# Nanobody substitutions at the surface of a snake prostaglandin-H2 D-isomerase-like protein

The target was a prostaglandin-H2 D-isomerase-like protein from Colubroidea, and the sequence used may be one domain of it. Its binding site spanned a short helix, neighbouring strands and loops, and the C-terminal tail. The binder was a 115-residue nanobody (VHH). All structures and effects on binding were computed rather than measured.

Target sequence: MKSLLIALGLALCCLAQVEWEEVTTASDKHLGSWVNVAAACDSPDALEQIRHMSAFVAVLSKPREDVFSILAFVPMPDGCKKVTYQFRKGEDGKYHSHCDDTTVTVESLKALGESIMSIIKYDDFRTAILHSRTVTQDPEIIEKFKEECKRLGYSKDQIVVLNPTVKCQEE

Starting nanobody: QVQLVESGGALVQPGGSLRLSCAASGFTLKSKDNRWYRQAPGKEREWVAGMYPFDGFTSYEDSVKGRFTISRDDARNTVYLQMNSLKPEDTAVYYCNVVNLYQYWGQGTQVTVSS

Here is the predicted structure of the unmutated complex.
């Protein structure tokens, strides 16, 4: 009797550790450096660009309580480019940024262990991005990302695991 | 070889102060995420403070804001956590953590706050 209850408790604890959990968009523990590891995209043109990208570092900061800033070192054909985006909290409680006449919205953030999955909405397409603290690719986390992407409606062909070689860093 | 070594943990009275140190060898701390975590007995490890690349932006967990300060001495390749107005709930093993493409952890240093 007691042994069965203990076994059940251990099994429930282990299962909870492998599910994506919703994250508030303003948590300070998530600040700092992130590496994009994988992505899903429902735009054929954007997906093609993603397929040729390697991993890069983005630094998340919070200059004000209602503003997040992302500083990224993006590999471009003509070299590394340092770009900054600012997201402001809107009336809908979500963070938005305006880029080249496109509104970019953080729809949700989900966490599993040390990894974060973000759902980003553009005017005419949506992406899911797997973020890790390191370039180390955990196969179990990547598979959980793919499973969640399929649940969100992405096909296998719309999911890409990025080349883990980071070409752009600031010394 | 890469190594992080914390020091400075001690037994202190409530209201006291401590400065923790984390010395790095085998790599430099500058331009990397420098973080402090803590783990109280029977609890999960929790983030305490961070210092980030570029302009040294810092952030703190809510319960330590105004009491704890993270800083770095680049010449000594060492990150610090200054802890003031210590409370019994600050009792924990404190860990140094550094992130840049890879993640490194120190062994931890024990801080005990009790009367």
């Amino acid at each position: 009797m007691k042994s069965l209850l203990i076994a059940l408790g251990l099994a429930l604890c282990c299962l909870a550790q492998v599910e994506w959990e919703e994250v508030t968009t303003a948590s300070d523990k998530h600040l700092g450096s992130w590496v994009n590891v994988a992505a899903a995209c429902d735009s054929p043109d954007a997906l093609e660009q993603i397929r040729h990208m390697s991993a890069f570092v983005a630094v998340l900061s919070k200059p004000r309580e209602d503003v997040f800033s992302i500083l990224a070192f993006v590999p471009m054909p003509d070299g590394c480019k340092k770009v900054t985006y600012q997201f402001r909290k809107g009336e809908d409680g979500k963070y938005h940024s305006h880029c080249d006449d496109t509104t970019v919205t953080v729809e949700s953030l989900k966490a599993l262990g040390e990894s974060i999955m973000s759902i980003i909405k553009y005017d005419d397409f949506r992406t899911a991005i797997l973020h890790s603290r390191t370039v180390t690719q955990d196969p179990e986390i990547i598979e959980k990302f793919k499973e969640e992407c399929k649940r969100l409606g992405y096909s296998k062909d719309q999911i890409v695991v990025l080349n883990p070689t980071v070409k752009c860093q600031e010394e | 070889q890469v190594q992080l070594v914390e020091s400075g943990g001690a037994l202190v009275q409530p209201g006291g102060s401590l400065r923790l140190s984390c010395a790095a060898s085998g790599f430099t701390l500058k331009s990397k995420d420098n973080r402090w975590y803590r783990q109280a007995p029977g609890k999960e490890r929790e983030w305490v403070a961070g210092m980030y690349p570029f302009d040294g932006f810092t952030s703190y967990e809510d319960s330590v804001k105004g009491r704890f300060t993270i800083s770095r001495d680049d010449a000594r390749n060492t990150v610090y956590l200054q802890m003031n107005s210590l409370k019994p709930e600050d009792t924990a093993v404190y860990y140094c953590n550094v992130v840049n493409l890879y993640q490194y952890w120190g062994q931890g240093t024990q801080v005990t706050v009790s009367s």

Residues were numbered sequentially along each chain, without an antibody numbering scheme. Each mutant was made from, and compared with, the best design up to that point, called the template.

## CDR2 and the adjoining CDR1

Substituting F to I at position 57, in CDR2, diminished predicted binding. The phenylalanine had rested against target L31, S61 and K62, whereas isoleucine only grazed S61. The broad ring probably covered this patch better than a smaller, branched side chain could. A new hydrogen bond from binder Q103 to target E114 did not compensate.

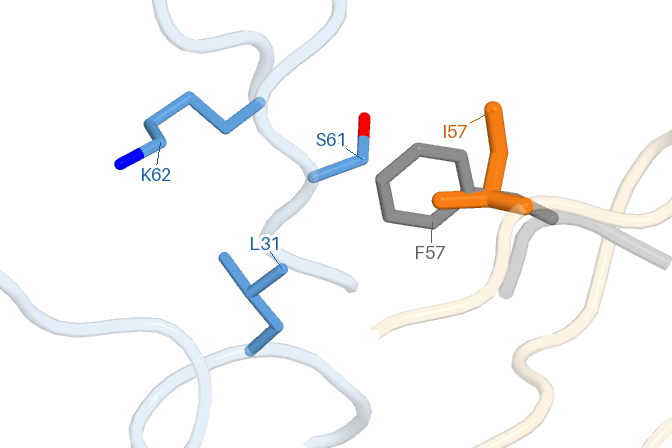
F to I at position 57 beside target L31, S61 and K62, with the old side chain in gray, the new one in orange and target residues in blue. Throughout, dashed lines are the polar contacts of just the one model drawn; only those that persist from model to model count as bonds in the text.

With P to A at CDR2 position 53, predicted affinity was essentially unchanged. Proline had made only marginal contact with target S33, and alanine made no lasting contact, so there seemed little to lose. The template was retained.

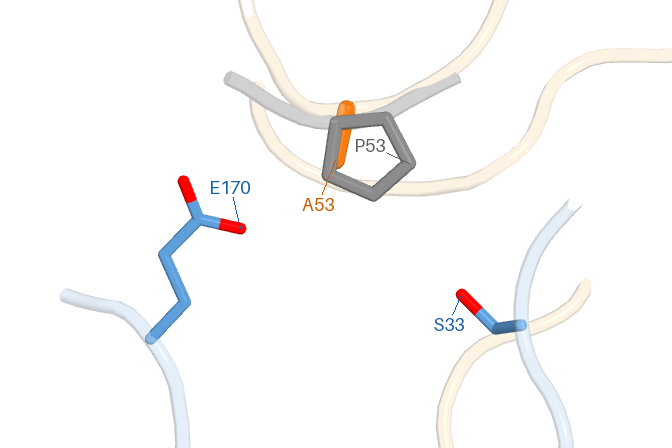
P to A at position 53, with target S33 and E170.

The S to T mutant at position 59, also in CDR2, showed a predicted loss. Serine had lightly brushed target D28 and L31, while threonine sat more firmly against D28 alone. The added methyl group may have been a poor neighbour for that carboxylate, although the contacts did not establish a cause.

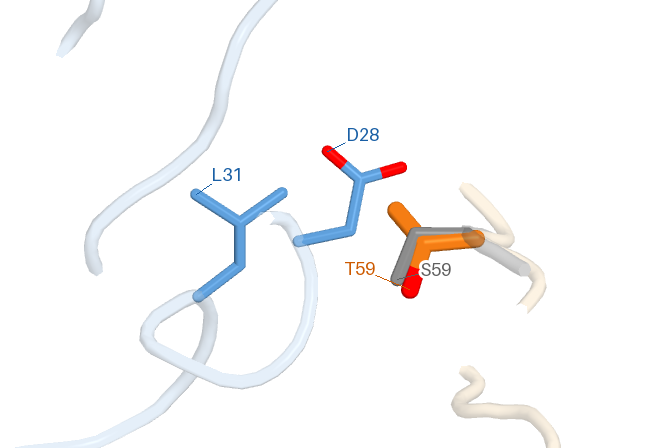
S to T at position 59, with target D28 and L31.

Predicted affinity fell sharply with R to Y at position 35, in CDR1. The arginine had lain close to the like charge of target R133, and tyrosine replaced that pairing with a hydrogen bond. Elsewhere, binder Q103 gained a hydrogen bond to target E114, and binder D33 lost contact with target G32. These largely favorable-looking changes did not explain the loss. Arginine may have helped to position nearby binder residues.

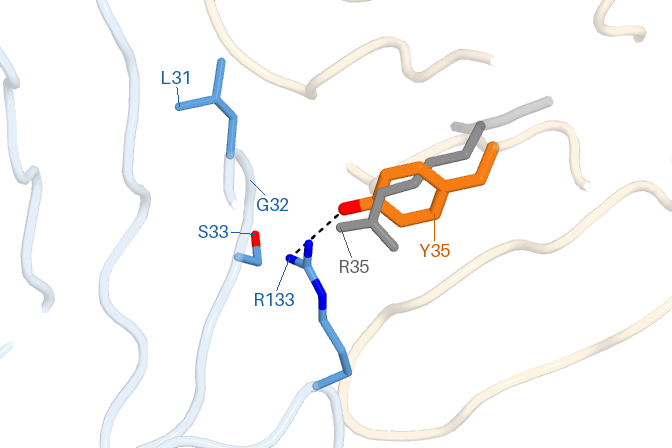
R to Y at position 35, with target L31, G32, S33 and R133.

The modelled interface improved with P to R at position 53. Where proline had just reached target S33, arginine lay against target V59, although binder D33 again lost contact with target G32. Since alanine had made no difference, the gain probably came from the long side chain rather than from removing proline. This mutant became the template.

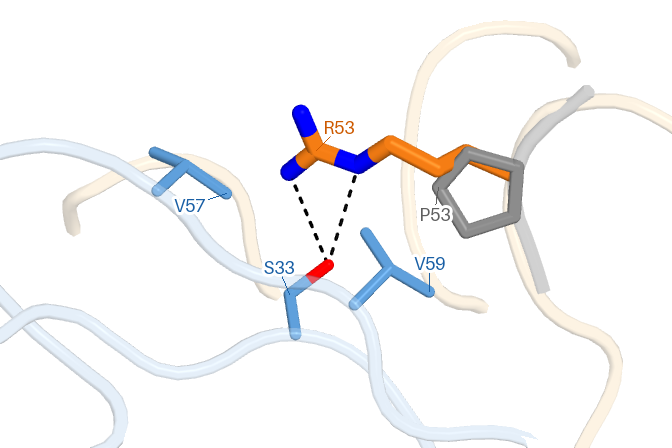
P to R at position 53, with target S33, V57 and V59.

## The acidic tail and the R133 loop

Replacing S with D at CDR1 position 31 left predicted binding about level. Serine had touched and hydrogen-bonded to target E171, whereas aspartate lay against target E170, bringing two negative charges together. The absence of a clear penalty suggested that these terminal contacts mattered little.

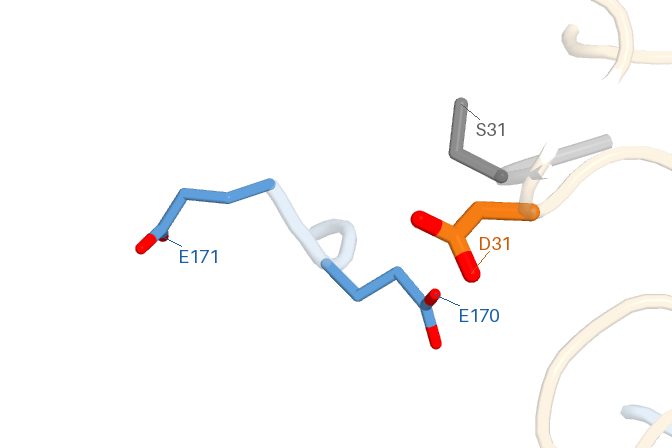
S to D at position 31, with target E170 and E171.

V to L at position 99, in CDR3, was predicted to boost binding. Both side chains contacted target R133, so no new partner accounted for the gain. Leucine reaches farther and may have fitted better along the aliphatic part of the arginine. The substitution was carried forward alongside binder R53.

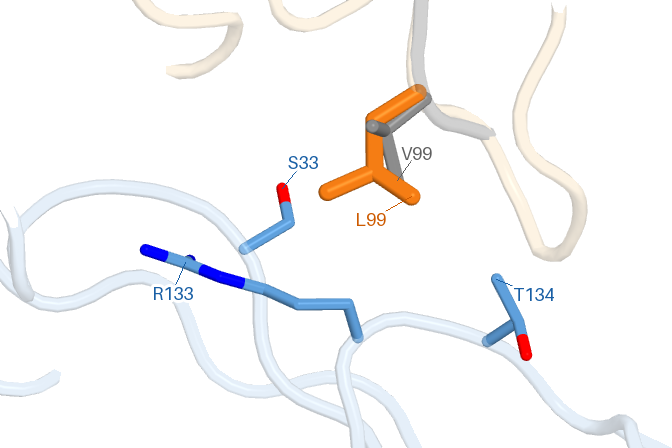
V to L at position 99, with target S33, R133 and T134.

An S to I substitution at position 31 brought no appreciable predicted change. In this template serine only skimmed target E171, and isoleucine settled against target E170. A hydrophobic group presumably had little to gain beside an acidic tail.

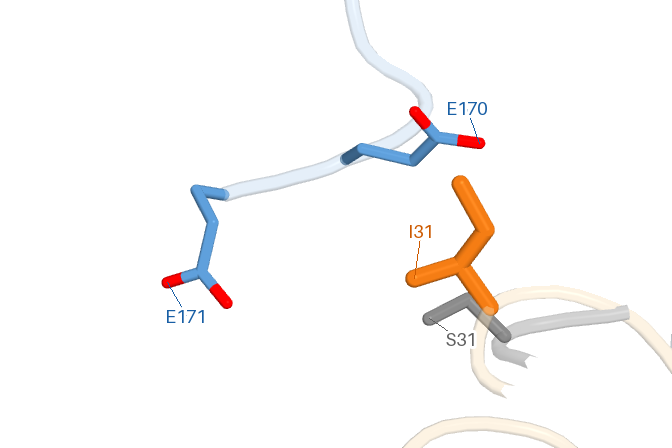
S to I at position 31, with target E170 and E171.

For Q to E at CDR3 position 103, the modelled interface neither improved nor deteriorated. Glutamine had hydrogen-bonded to target E114 and rested against target T134, while glutamate kept only a faint contact with T134. The hydrogen bond therefore appeared dispensable. The template remained the design with R53 and L99.

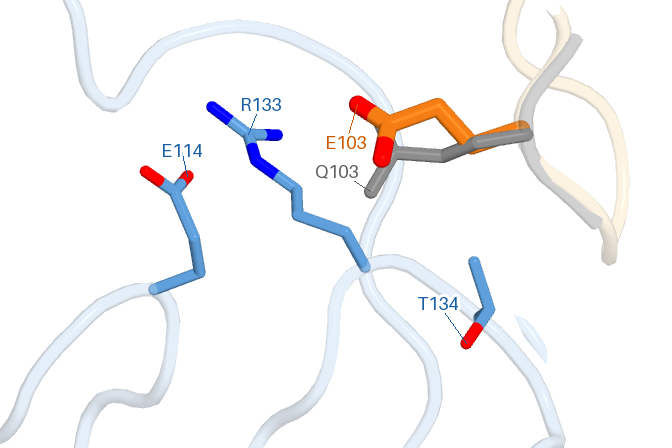
Q to E at position 103, with target E114, R133 and T134.

## CDR2 and CDR3 together

Combining Y to F at CDR2 position 52 with L to F at position 99 produced a large predicted loss. Binder F52 kept the tyrosine's contacts with target L31 and G32, and binder F99 extended beyond target R133 to S33 and V35. Binder S59 gained a hydrogen bond to target D28, and the backbone of binder L101 gained one to target T134. Binder Q103 shifted from target T134 to R133. The added contacts thus did not signal a better fit. Crowding at position 99 or loss of the hydroxyl at position 52 could have been responsible, but neither substitution was tested alone.

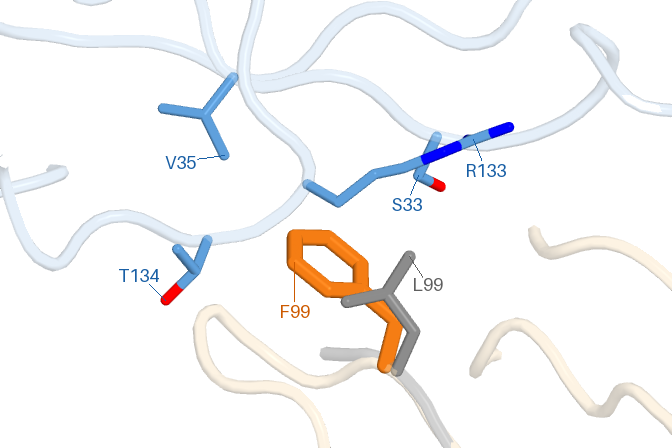
L to F at position 99, with target S33, V35, R133 and T134.

The modelled interface deteriorated markedly when S to E at position 59 was paired with Y to K at CDR3 position 102. Serine had contacted target D28. Glutamate touched both target D28 and L31, but placed a negative charge beside D28, which binder D62 now also approached. Lysine gave up the tyrosine's contact with target V135 and scarcely reached target T134. Repulsion at D28 was a plausible cause, though it could not be separated from the effect of the lysine.

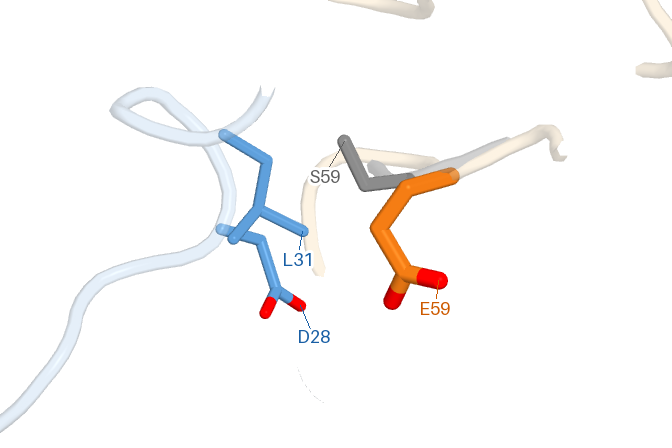
S to E at position 59, with target D28 and L31.

With Y to E at position 102 and Q to N at position 103, predicted affinity rose. Binder E102 exchanged the ring's contact with target V135 for a hydrogen bond to target T136. The shorter binder N103 lost the hydrogen bond to target E114 and kept only slight contact with target T134. A carboxylate is a good acceptor for a threonine, so the new bond may have contributed, but neither substitution could be credited individually. Both joined R53 and L99 in the template.

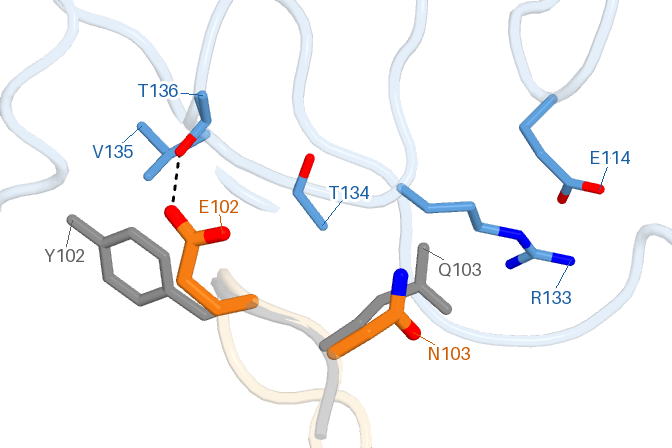
Y to E at position 102 and Q to N at position 103, with target E114, R133, T134, V135 and T136.

## The CDR1 periphery and the hydrophobic residues of CDR3

L to F at CDR1 position 29 was neutral for predicted binding. Neither side chain made persistent contact with the target, consistent with a position outside the interface.

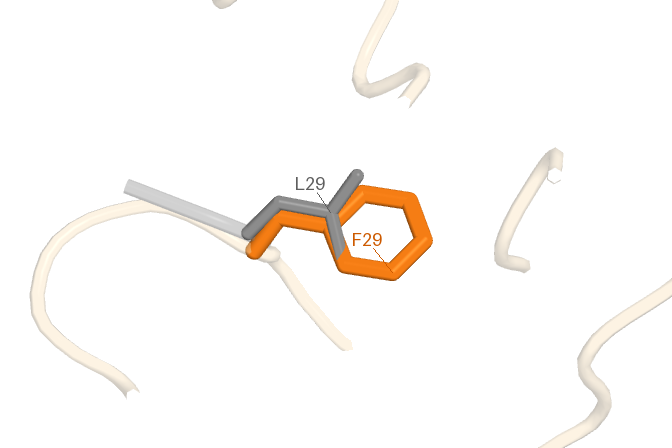
L to F at position 29, with no target residue near enough to be drawn.

On the updated template, S to I at position 31 again left predicted affinity much the same. Serine here had no stable partner, and isoleucine reached target E171. As before, touching the tail seemed to add little, and serine was kept.

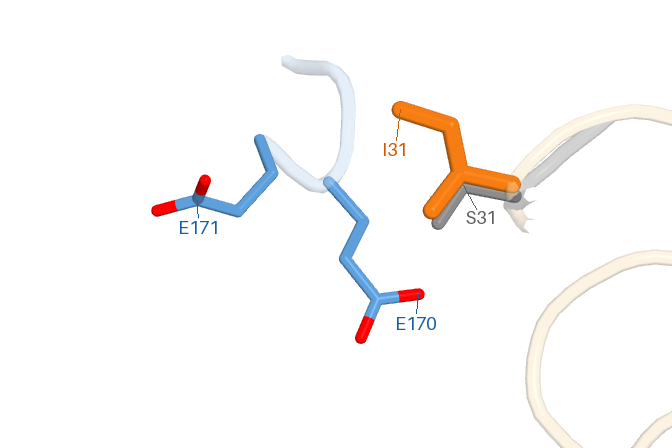
S to I at position 31 in the updated template, with target E170 and E171.

The L to I mutant at position 99 showed a steep fall in predicted affinity. Isoleucine still contacted target R133, and binder N103 moved more closely against target T134, so the contacts did not explain the result. Because the two side chains are isomers, shape was the likely difference: isoleucine branches at the β-carbon, next to the backbone, and leucine one carbon farther out.

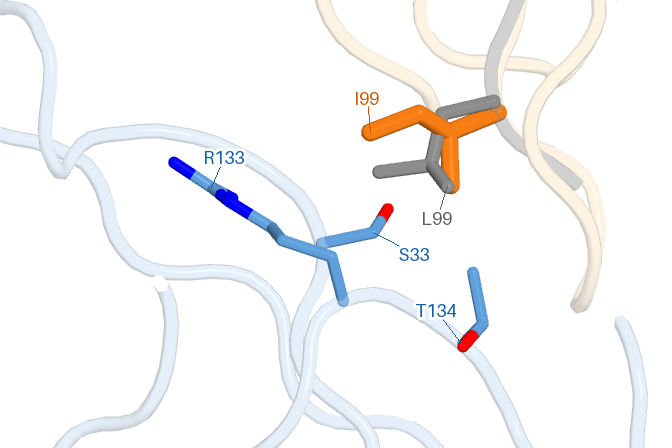
L to I at position 99, with target S33, R133 and T134.

Changing L to F at CDR3 position 101 was predicted to diminish binding. Phenylalanine preserved the backbone-to-backbone hydrogen bond with target V135 and the contacts with target V135, V166 and Q169, and it also reached target V57. The larger, rigid ring may nevertheless have fitted this recess less comfortably than leucine.

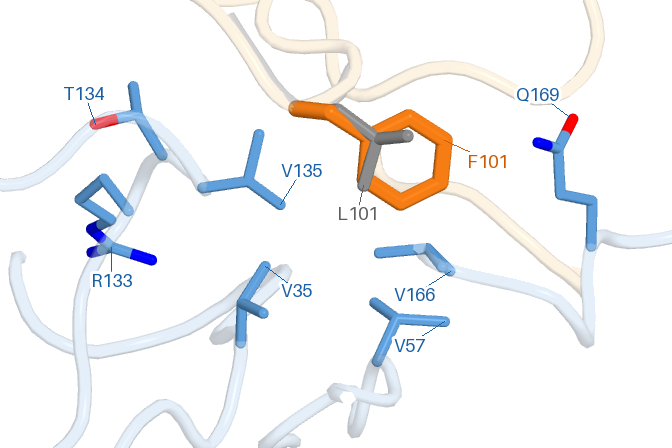
L to F at position 101, with target V35, V57, R133, T134, V135, V166 and Q169.

Reverting L to V at position 99 gave a predicted loss. Valine made only slight contact with target R133, and closer contacts of binder D33 with target G32 and binder N103 with target T134 did not make up for it. This agreed with the earlier comparison: both β-branched residues fared worse than leucine.

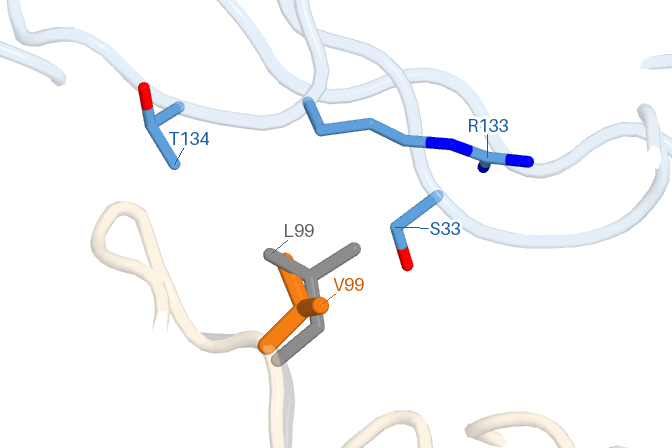
L to V at position 99, with target S33, R133 and T134.

## The interface as a whole

The best design carried P to R at position 53, V to L at 99, Y to E at 102 and Q to N at 103. Its predicted binding was far better than that of the starting nanobody, and its interface was modelled with confidence.

Final nanobody: QVQLVESGGALVQPGGSLRLSCAASGFTLKSKDNRWYRQAPGKEREWVAGMYRFDGFTSYEDSVKGRFTISRDDARNTVYLQMNSLKPEDTAVYYCNVLNLENYWGQGTQVTVSS

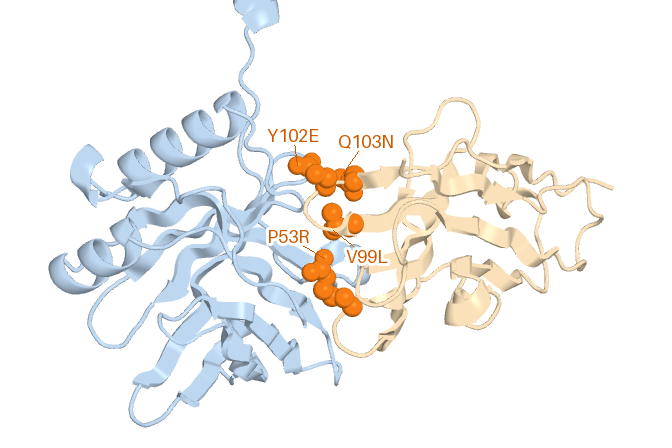
The final complex, with the target in pale blue, the binder in pale orange and the side chains that differ from the start as orange spheres.

In CDR3, the predictions favored leucine at position 99 against target R133, and leucine at 101 against target V135, V166 and Q169, with its backbone bonded to V135. They also favored E102, hydrogen-bonded to target T136, as a pair with N103.

In CDR2, they favored an aromatic ring at position 57 over target L31 and S61, and a small serine at 59 beside target D28. They preferred a long arginine at 53, which in the final model lay against target V59 and hydrogen-bonded to target S33 and Q169.

Other contacts were never tested individually. Binder D33 hydrogen-bonded to target S33, binder Y52 covered target L31 and G32, and binder F54 met target V59 and L71. In the framework, W47 rested against target D28 and K29, and K65 formed a salt bridge with D28.

The predictions argued against β-branching at binder positions 57, 59 and 99, a ring at 101, and replacing R35 with tyrosine, despite its like-charged neighbour. Less certainly, they disfavored added negative charge near target D28. Binder positions 29 and 31 tolerated the substitutions tried but offered no gain. Overall, the predictions favored well-matched side-chain shapes over simply adding contacts.